# Changing a minibinder against a bacterial rhodanese-related sulfurtransferase

The target is a bacterial rhodanese-related sulfurtransferase.

Target sequence: MTDDNLSWLSRWYLAQCDGDWEHSHGVTIGTLDNPGWWLRIDLSGTPMEGRAFARVEHGEPSSDLDEWQLTGSWWVAQVKGGTFEVACGPLDLVAAVGVFRRWVATLA

Starting binder: QEEEERLTKEEIKKRANRKLFRIFIDIQFEIQAFRDGGGGDVKKFFNKDFFERIANRYNLNSFSPEQRERFLELFRRIKRKLERSQ

Co-folded model of the target and the binder:
Amino acid sequence: MTDDNLSWLSRWYLAQCDGDWEHSHGVTIGTLDNPGWWLRIDLSGTPMEGRAFARVEHGEPSSDLDEWQLTGSWWVAQVKGGTFEVACGPLDLVAAVGVFRRWVATLA
Amino acid sequence: QEEEERLTKEEIKKRANRKLFRIFIDIQFEIQAFRDGGGGDVKKFFNKDFFERIANRYNLNSFSPEQRERFLELFRRIKRKLERSQ
């Protein structure tokens, strides 16, 4: 990957915009209720609709609830209900986008 | 044999920790799906019916008392965070 994943996601999103899709679908990014990020991508009407995705789990946050905020690297990704979703640690947003990017690349 | 039993206890603890982590993530996914669907006040969604749905999904009755208390602590922590987000 020669460009950063957030720039790639922006271009992927623009490629889905056809005057109709972006009014009912999209990409949502937010923060978790503990340190971390989540990302949801509606796959309806995109080339990824209906494609298989094996749940991805990376890393293991601390078992201590207070230490979860200090845990470095983790992400969990799945497809459920026509939506790609990933949650990740506070420094892992780019890596989490990378999971989606690599899955999209399997079309090539 | 005693060393083997210690390693087994450590492995059981690790499995319990991974299960709590997965429960945490699934709760976060459900909260975000609720917000994304325009469902209103997430604090009202995070209620007893939601708790029971999660408890049934992960078969809370099969947890040891210690693991049930850790599950309850996880739920209380998330609730406190939601209350602060006002």

None of these binders has been made or assayed, so every structure and binding effect here is a computed prediction.

## 1. R22E/F29M

With R22E/F29M, the modelled interface deteriorates, and the starting design remains the running best. In the binder's first helix, R22 forms a salt bridge with target E57, while F29 lies against target strand residues Q78, E85, V86 and A87. The mutant cannot be placed reliably. Glutamate probably repels E57, and methionine lacks a flat ring to cover the strands, but either change could be responsible.

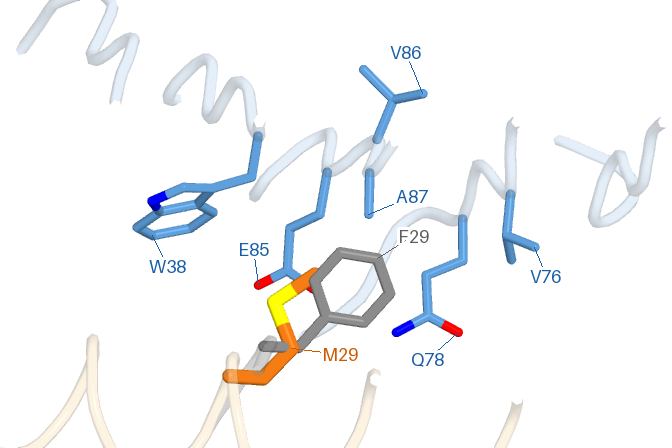
F29M beside target W38, V76, Q78, E85, V86 and A87, with the old side chain gray, the new one orange and target residues blue. The close-ups each come from a single predicted structure, whose polar contacts are dashed; only those that persist from model to model count as bonds in the text.

## 2. Q32D/L74I

The predicted effect of Q32D/L74I is negative. Binder Q32, in helix 1, rests against target W38 and hydrogen-bonds to it, whereas L74, in helix 3, only grazes target L65. No dependable binding mode emerges for the mutant. Aspartate may be too short to replace glutamine at the tryptophan, though the branched isoleucine could also disturb helix packing.

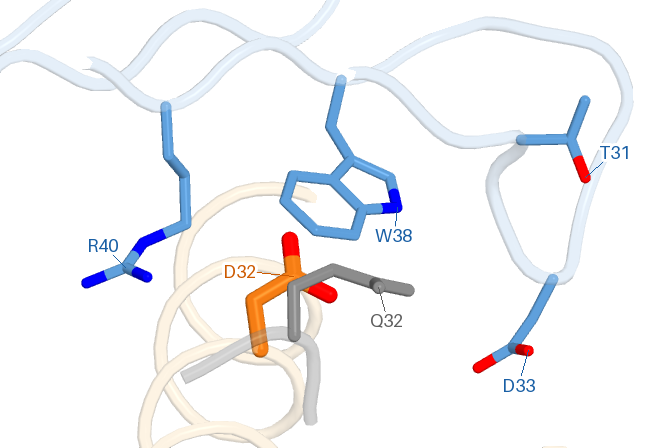
Q32D with target T31, D33, W38 and R40.

## 3. R18Q/E73H

R18Q/E73H leaves predicted binding about the same and is not kept. Binder position 18 trades its salt bridge with target E60 for packing against P61, and H73 brushes target D66, where E73 has no lasting contact. Binder K14 takes over the pairing with E60, which may explain why losing the arginine is tolerated.

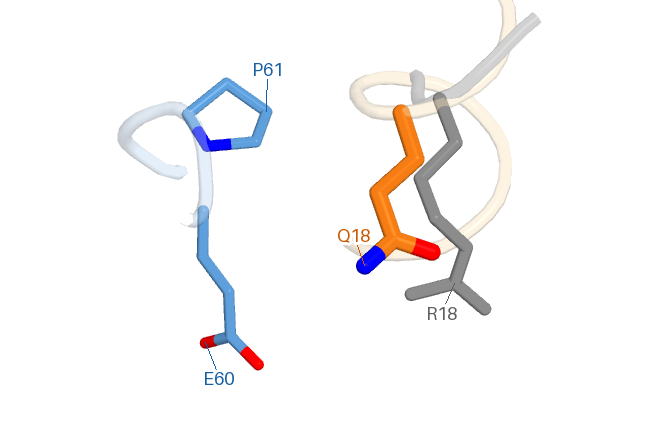
R18Q next to target E60 and P61.

## 4. F21L/R70Q/K81S

The F21L/R70Q/K81S mutant is predicted to bind more weakly. In the running best, F21 sits against target P61, W74 and V76, R70 hydrogen-bonds to the backbone of target S63, and K81 leans on target D33. Shortening all three plausibly loosens helices 1 and 3 together, but the mutant's placement is uncertain and no single change can be blamed.

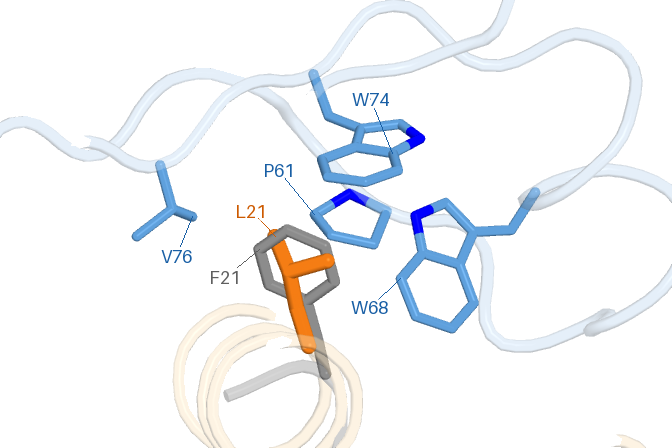
F21L among target P61, W68, W74 and V76.

## 5. I25A/E73A

For I25A/E73A the predicted effect is neutral, so the starting design stays. Binder I25 reaches target W74, V76 and A87, while alanine reaches only V76. Binder A73 makes a glancing contact with target L65. Added packing elsewhere, including binder D36 against target W38, may compensate. Despite its hydrophobic surroundings, position 25 does not seem to need much bulk.

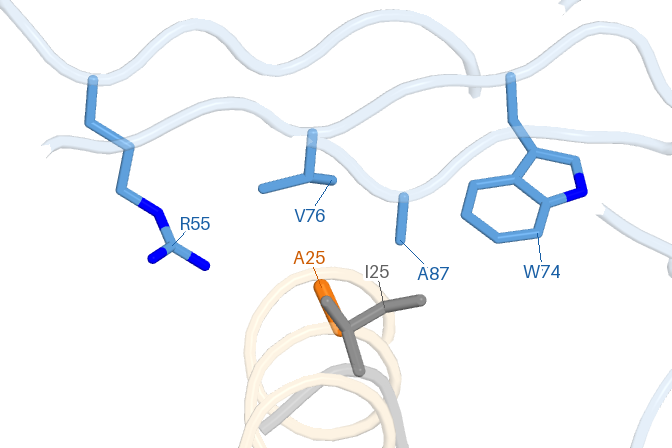
I25A with target R55, W74, V76 and A87.

## 6. F29K/A33D

The modelled interface deteriorates with F29K/A33D. The binder loses the ring that covers target V86 and A87, and gains an acid where its A33 lightly touches target R40. There is no trustworthy structure to show the new contacts. Both mutants replacing F29 have lost ground, which suggests that the ring matters, although each carries a second change.

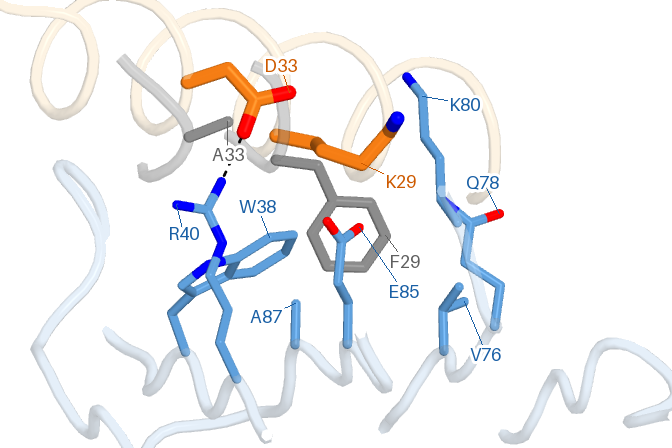
F29K/A33D facing target W38, R40, V76, Q78, K80, E85 and A87.

## 7. R22S/S85R

R22S/S85R is predicted to bind far more tightly and becomes the running best. In place of the arginine's salt bridge to target E57, binder S22 hydrogen-bonds to both R55 and E57. A small hydroxyl can serve this oppositely charged pair without bringing a positive charge near R55.

At the end of helix 3, S85 has no persistent partner, but R85 forms a salt bridge with target D33 and hydrogen-bonds to its backbone. This probably anchors the helix end to the target loop. Both changes make chemical sense, and their shares of the gain cannot be separated here.

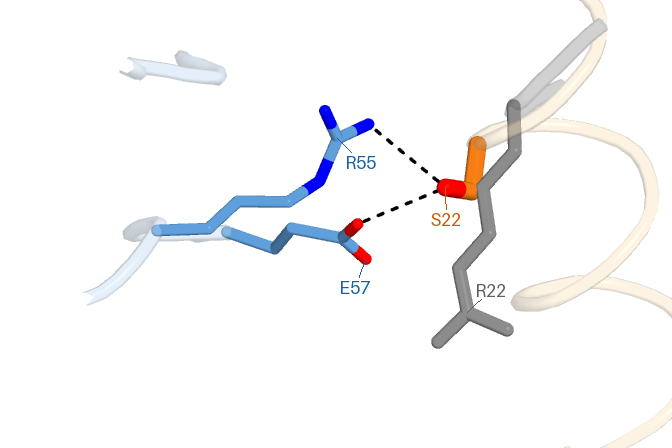
R22S beside target R55 and E57.

## 8. Q67E/K81R

Q67E/K81R has a negative predicted effect and is dropped. Binder K81, which now forms a salt bridge with target D66, gives way to an arginine that packs against and hydrogen-bonds to target N34 instead. Position 67 makes no stable contact in either form. The lost charge pair may be the cost, along with binder F21 slipping off target L65 and Q69.

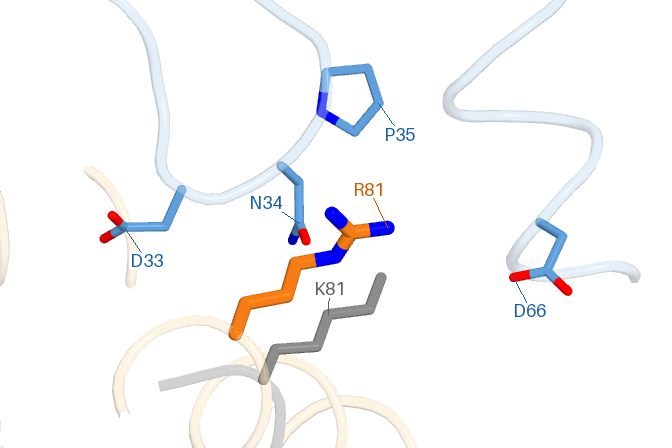
K81R with target D33, N34, P35 and D66.

## 9. A16L/I25A/A33N

With A16L/I25A/A33N, the modelled interface holds about level, and the running best is unchanged. Binder position 16 stays out of contact, and A25 keeps target V76 but loses W74. N33 hydrogen-bonds to target E85, whereas the alanine merely skims target W38. The new bond might offset the lost packing, or each change might simply matter little.

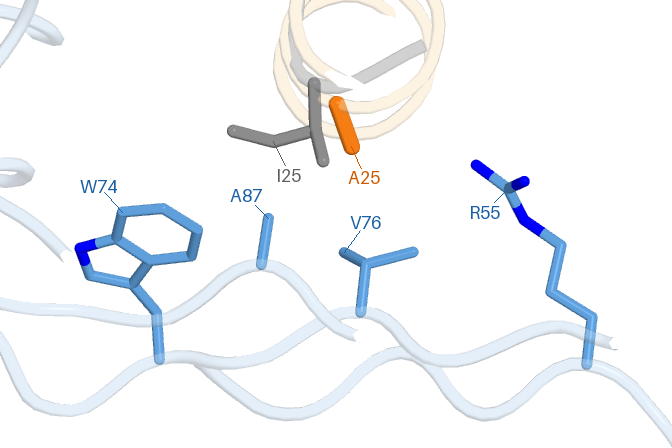
I25A near target R55, W74, V76 and A87.

## 10. F24Y/I78Q/K81R

The modelled interface improves with F24Y/I78Q/K81R, and all three changes carry forward. Binder F24 lies against target Q69, while Y24 hydrogen-bonds to target N34 and D66 and packs against the latter. Binder Q78 also bonds to N34, where isoleucine has no regular contact. This time R81 reaches N34 while retaining the salt bridge to D66.

The likely benefit is a polar network linking both binder helices to N34 and D66. Since K81R also appears in mutant 8, its value may depend on its neighbours.

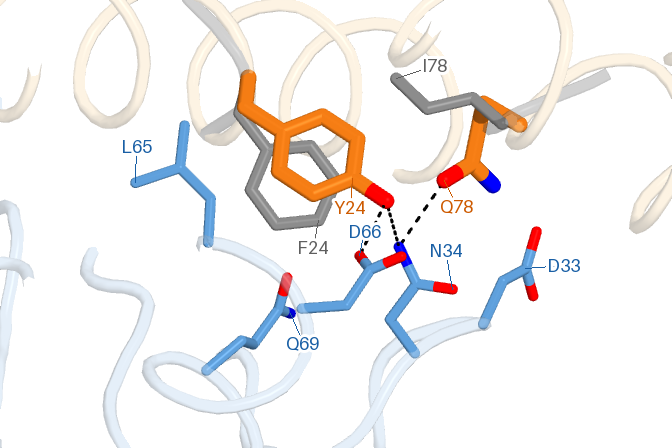
F24Y and I78Q with target D33, N34, L65, D66 and Q69.

## 11. F21A/Y24F/R77Y

F21A/Y24F/R77Y is predicted to bind far more weakly. In the running best, F21 nestles among target P61, L65, W68, Q69 and W74, while Y24 and R77 both engage target D66. The changes remove a hydrophobic anchor, a hydroxyl and a positive charge at once. The mutant has no convincing docked arrangement, and any of these losses could contribute.

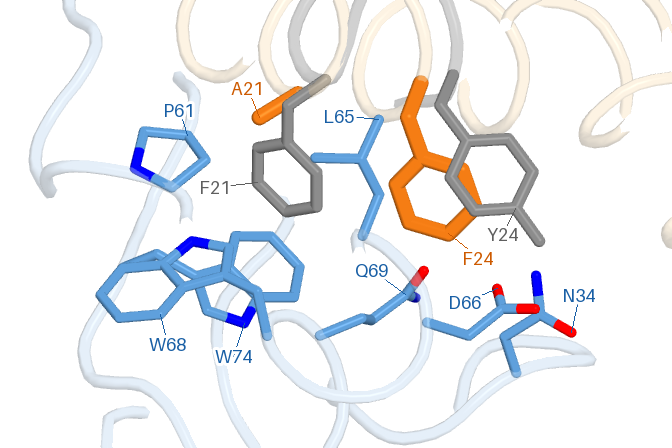
F21A and Y24F, laid onto the earlier design's pose, with target N34, P61, L65, D66, W68, Q69 and W74.

## 12. K13S/L20E

For K13S/L20E, the predicted effect is negative. Binder position 13 has no consistent contact before or after. E20 presses against target L65, which L20 only brushes, but a carboxylate is a poor partner for leucine. Binder Q28 also loses its hold on target N34. The cost may come from shielding a charge from water and unsettling the nearby polar network.

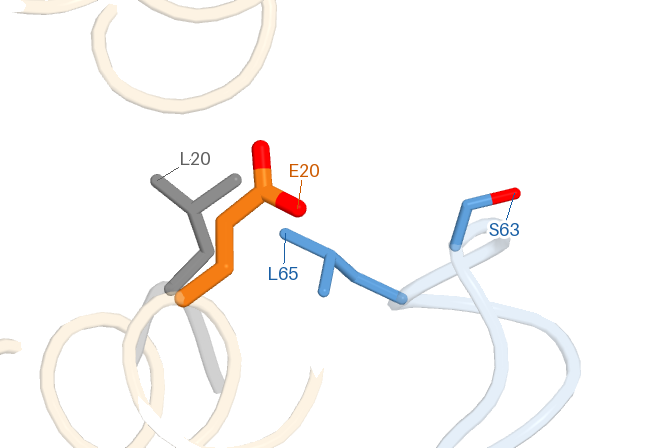
L20E beside target S63 and L65.

## 13. N17V/R77K/L82N

N17V/R77K/L82N makes little difference to predicted binding and is not adopted. Binder V17 gives up the asparagine's hydrogen bond to the backbone of target P61 but packs along P61, S62 and S63. K77 preserves the salt bridge to target D66, and N82 turns a faint contact with target D33 into a hydrogen bond. These look like roughly even trades.

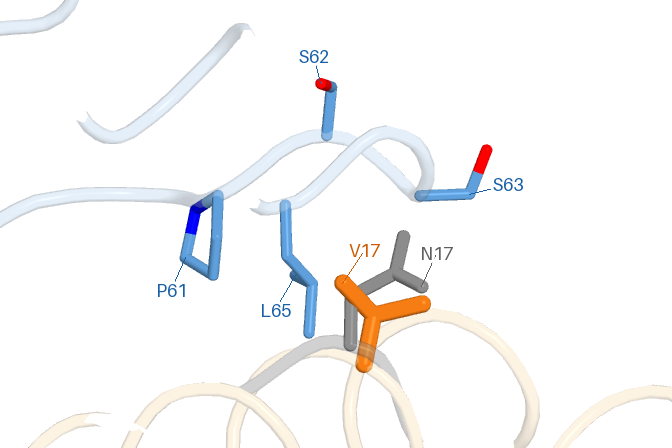
N17V along target P61, S62, S63 and L65.

## 14. F21Y/D26R

The modelled interface deteriorates sharply with F21Y/D26R. Binder D26 forms a salt bridge with target R55, so arginine replaces an attraction with neighbouring positive charges. Y21 still meets target P61, W68 and W74 but loses L65 and Q69, and binder Y24 lets go of target D66. Repulsion is a natural explanation, although the added hydroxyl at 21 may also fit poorly.

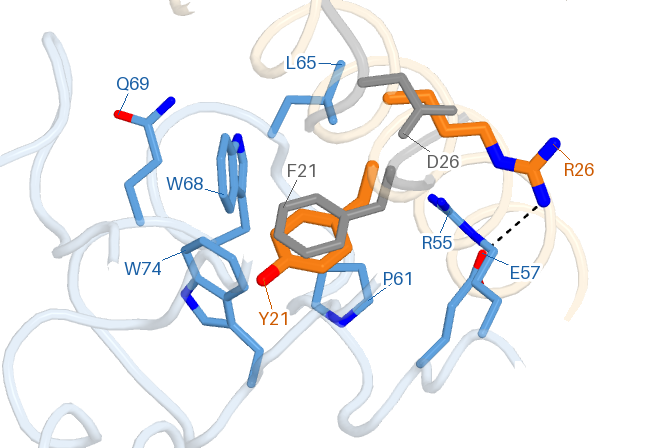
F21Y/D26R with target R55, E57, P61, L65, W68, Q69 and W74.

## 15. S22R/D36A/Q78A

The S22R/D36A/Q78A mutant is predicted to bind more weakly. Binder R22 regains its salt bridge with target E57 but sits close to the positive R55, supporting the idea that serine suits this spot better. The alanines also remove the salt bridge from binder D36 to target R40 and the hydrogen bond from binder Q78 to target N34, so the loss may be shared.

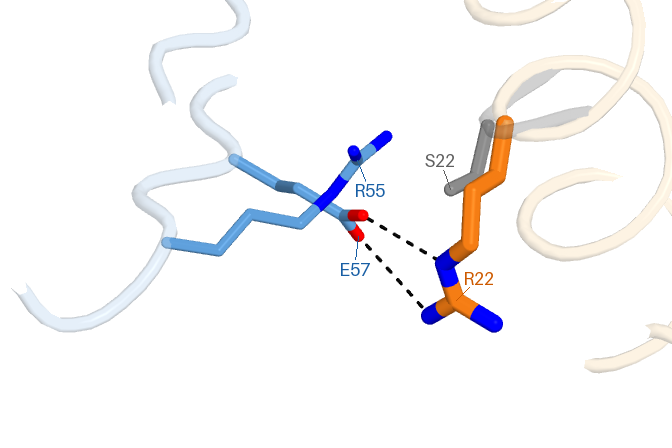
S22R next to target R55 and E57.

## 16. A33N/Q67E

A33N/Q67E has a positive predicted effect and becomes the running best. Binder N33 replaces a marginal contact with target W38 by a hydrogen bond to target E85, and the backbone of binder S22 gains a bond to target R55. Position 67 still has no regular target partner.

The asparagine offers the more direct explanation, but it makes the same bond in mutant 9 without a net gain. Its benefit may depend on context, and an indirect contribution from E67 remains possible.

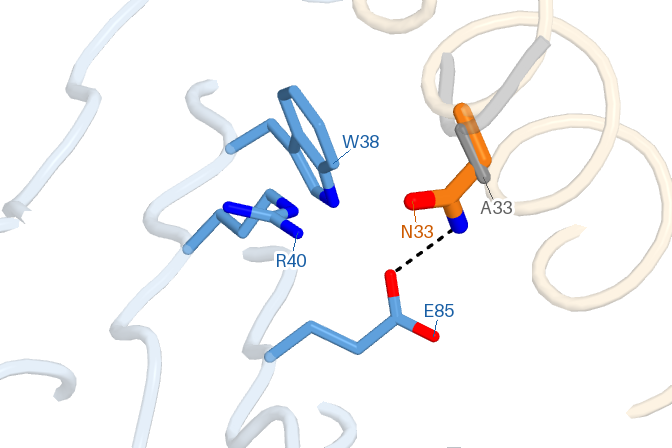
A33N with target W38, R40 and E85.

## 17. Y58K/L82A

With Y58K/L82A, the modelled interface deteriorates, so neither change is kept. Binder Y58, in helix 2, has no sustained target contact, but lysine there brings a positive charge near target R55. Position 82 only grazes target D33 as either leucine or alanine. Repulsion from R55 would fit mutants 14 and 15, though poorer packing within the binder is also possible.

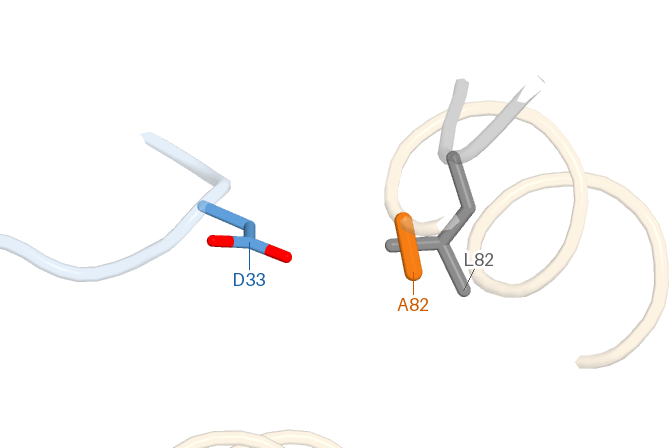
L82A beside target D33.

## What this target wants from a binder

The best design overall is mutant 16, which carries R22S/F24Y/A33N/Q67E/I78Q/K81R/S85R and is predicted to bind far more tightly than the start.

Final binder: QEEEERLTKEEIKKRANRKLFSIYIDIQFEIQNFRDGGGGDVKKFFNKDFFERIANRYNLNSFSPEERERFLELFRRQKRRLERRQ

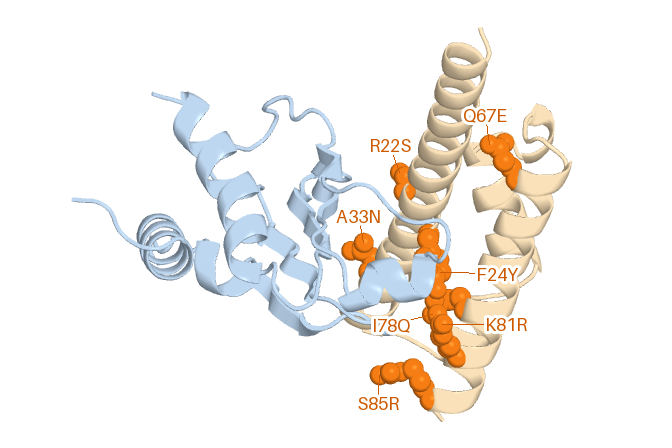
The whole final complex, with the target pale blue, the binder pale orange and side chains that differ from the start as orange spheres.

The predictions favor phenylalanine anchors on binder helix 1: F21 among target P61, L65, W68 and W74, and F29 across the strands bearing W38, V76 and A87. Every mutant replacing either fares worse, though always alongside other changes. Between them, position 25 tolerates alanine.

Around these anchors, the favored side chains are polar and matched to their partners. These include a small hydroxyl at binder position 22 for target R55 and E57, an amide at 33 for target E85, and acids at 26 and 36 for target R55 and R40. Binder Q32 stays against target W38, while binder Y24, Q28 and Q78 supply hydrogen bonds around target N34 and D66.

On helix 3, the models favor positive side chains, at 77 and 81 for target D66 and at 85 for target D33. Lysine appears adequate at 77.

The predictions argue against positive charge near target R55, whether from binder position 22, 26 or 58, against an acid beside target L65, and against shrinking the aromatic anchors. Because every mutant combines changes, the support is stronger for these combinations than for any single residue.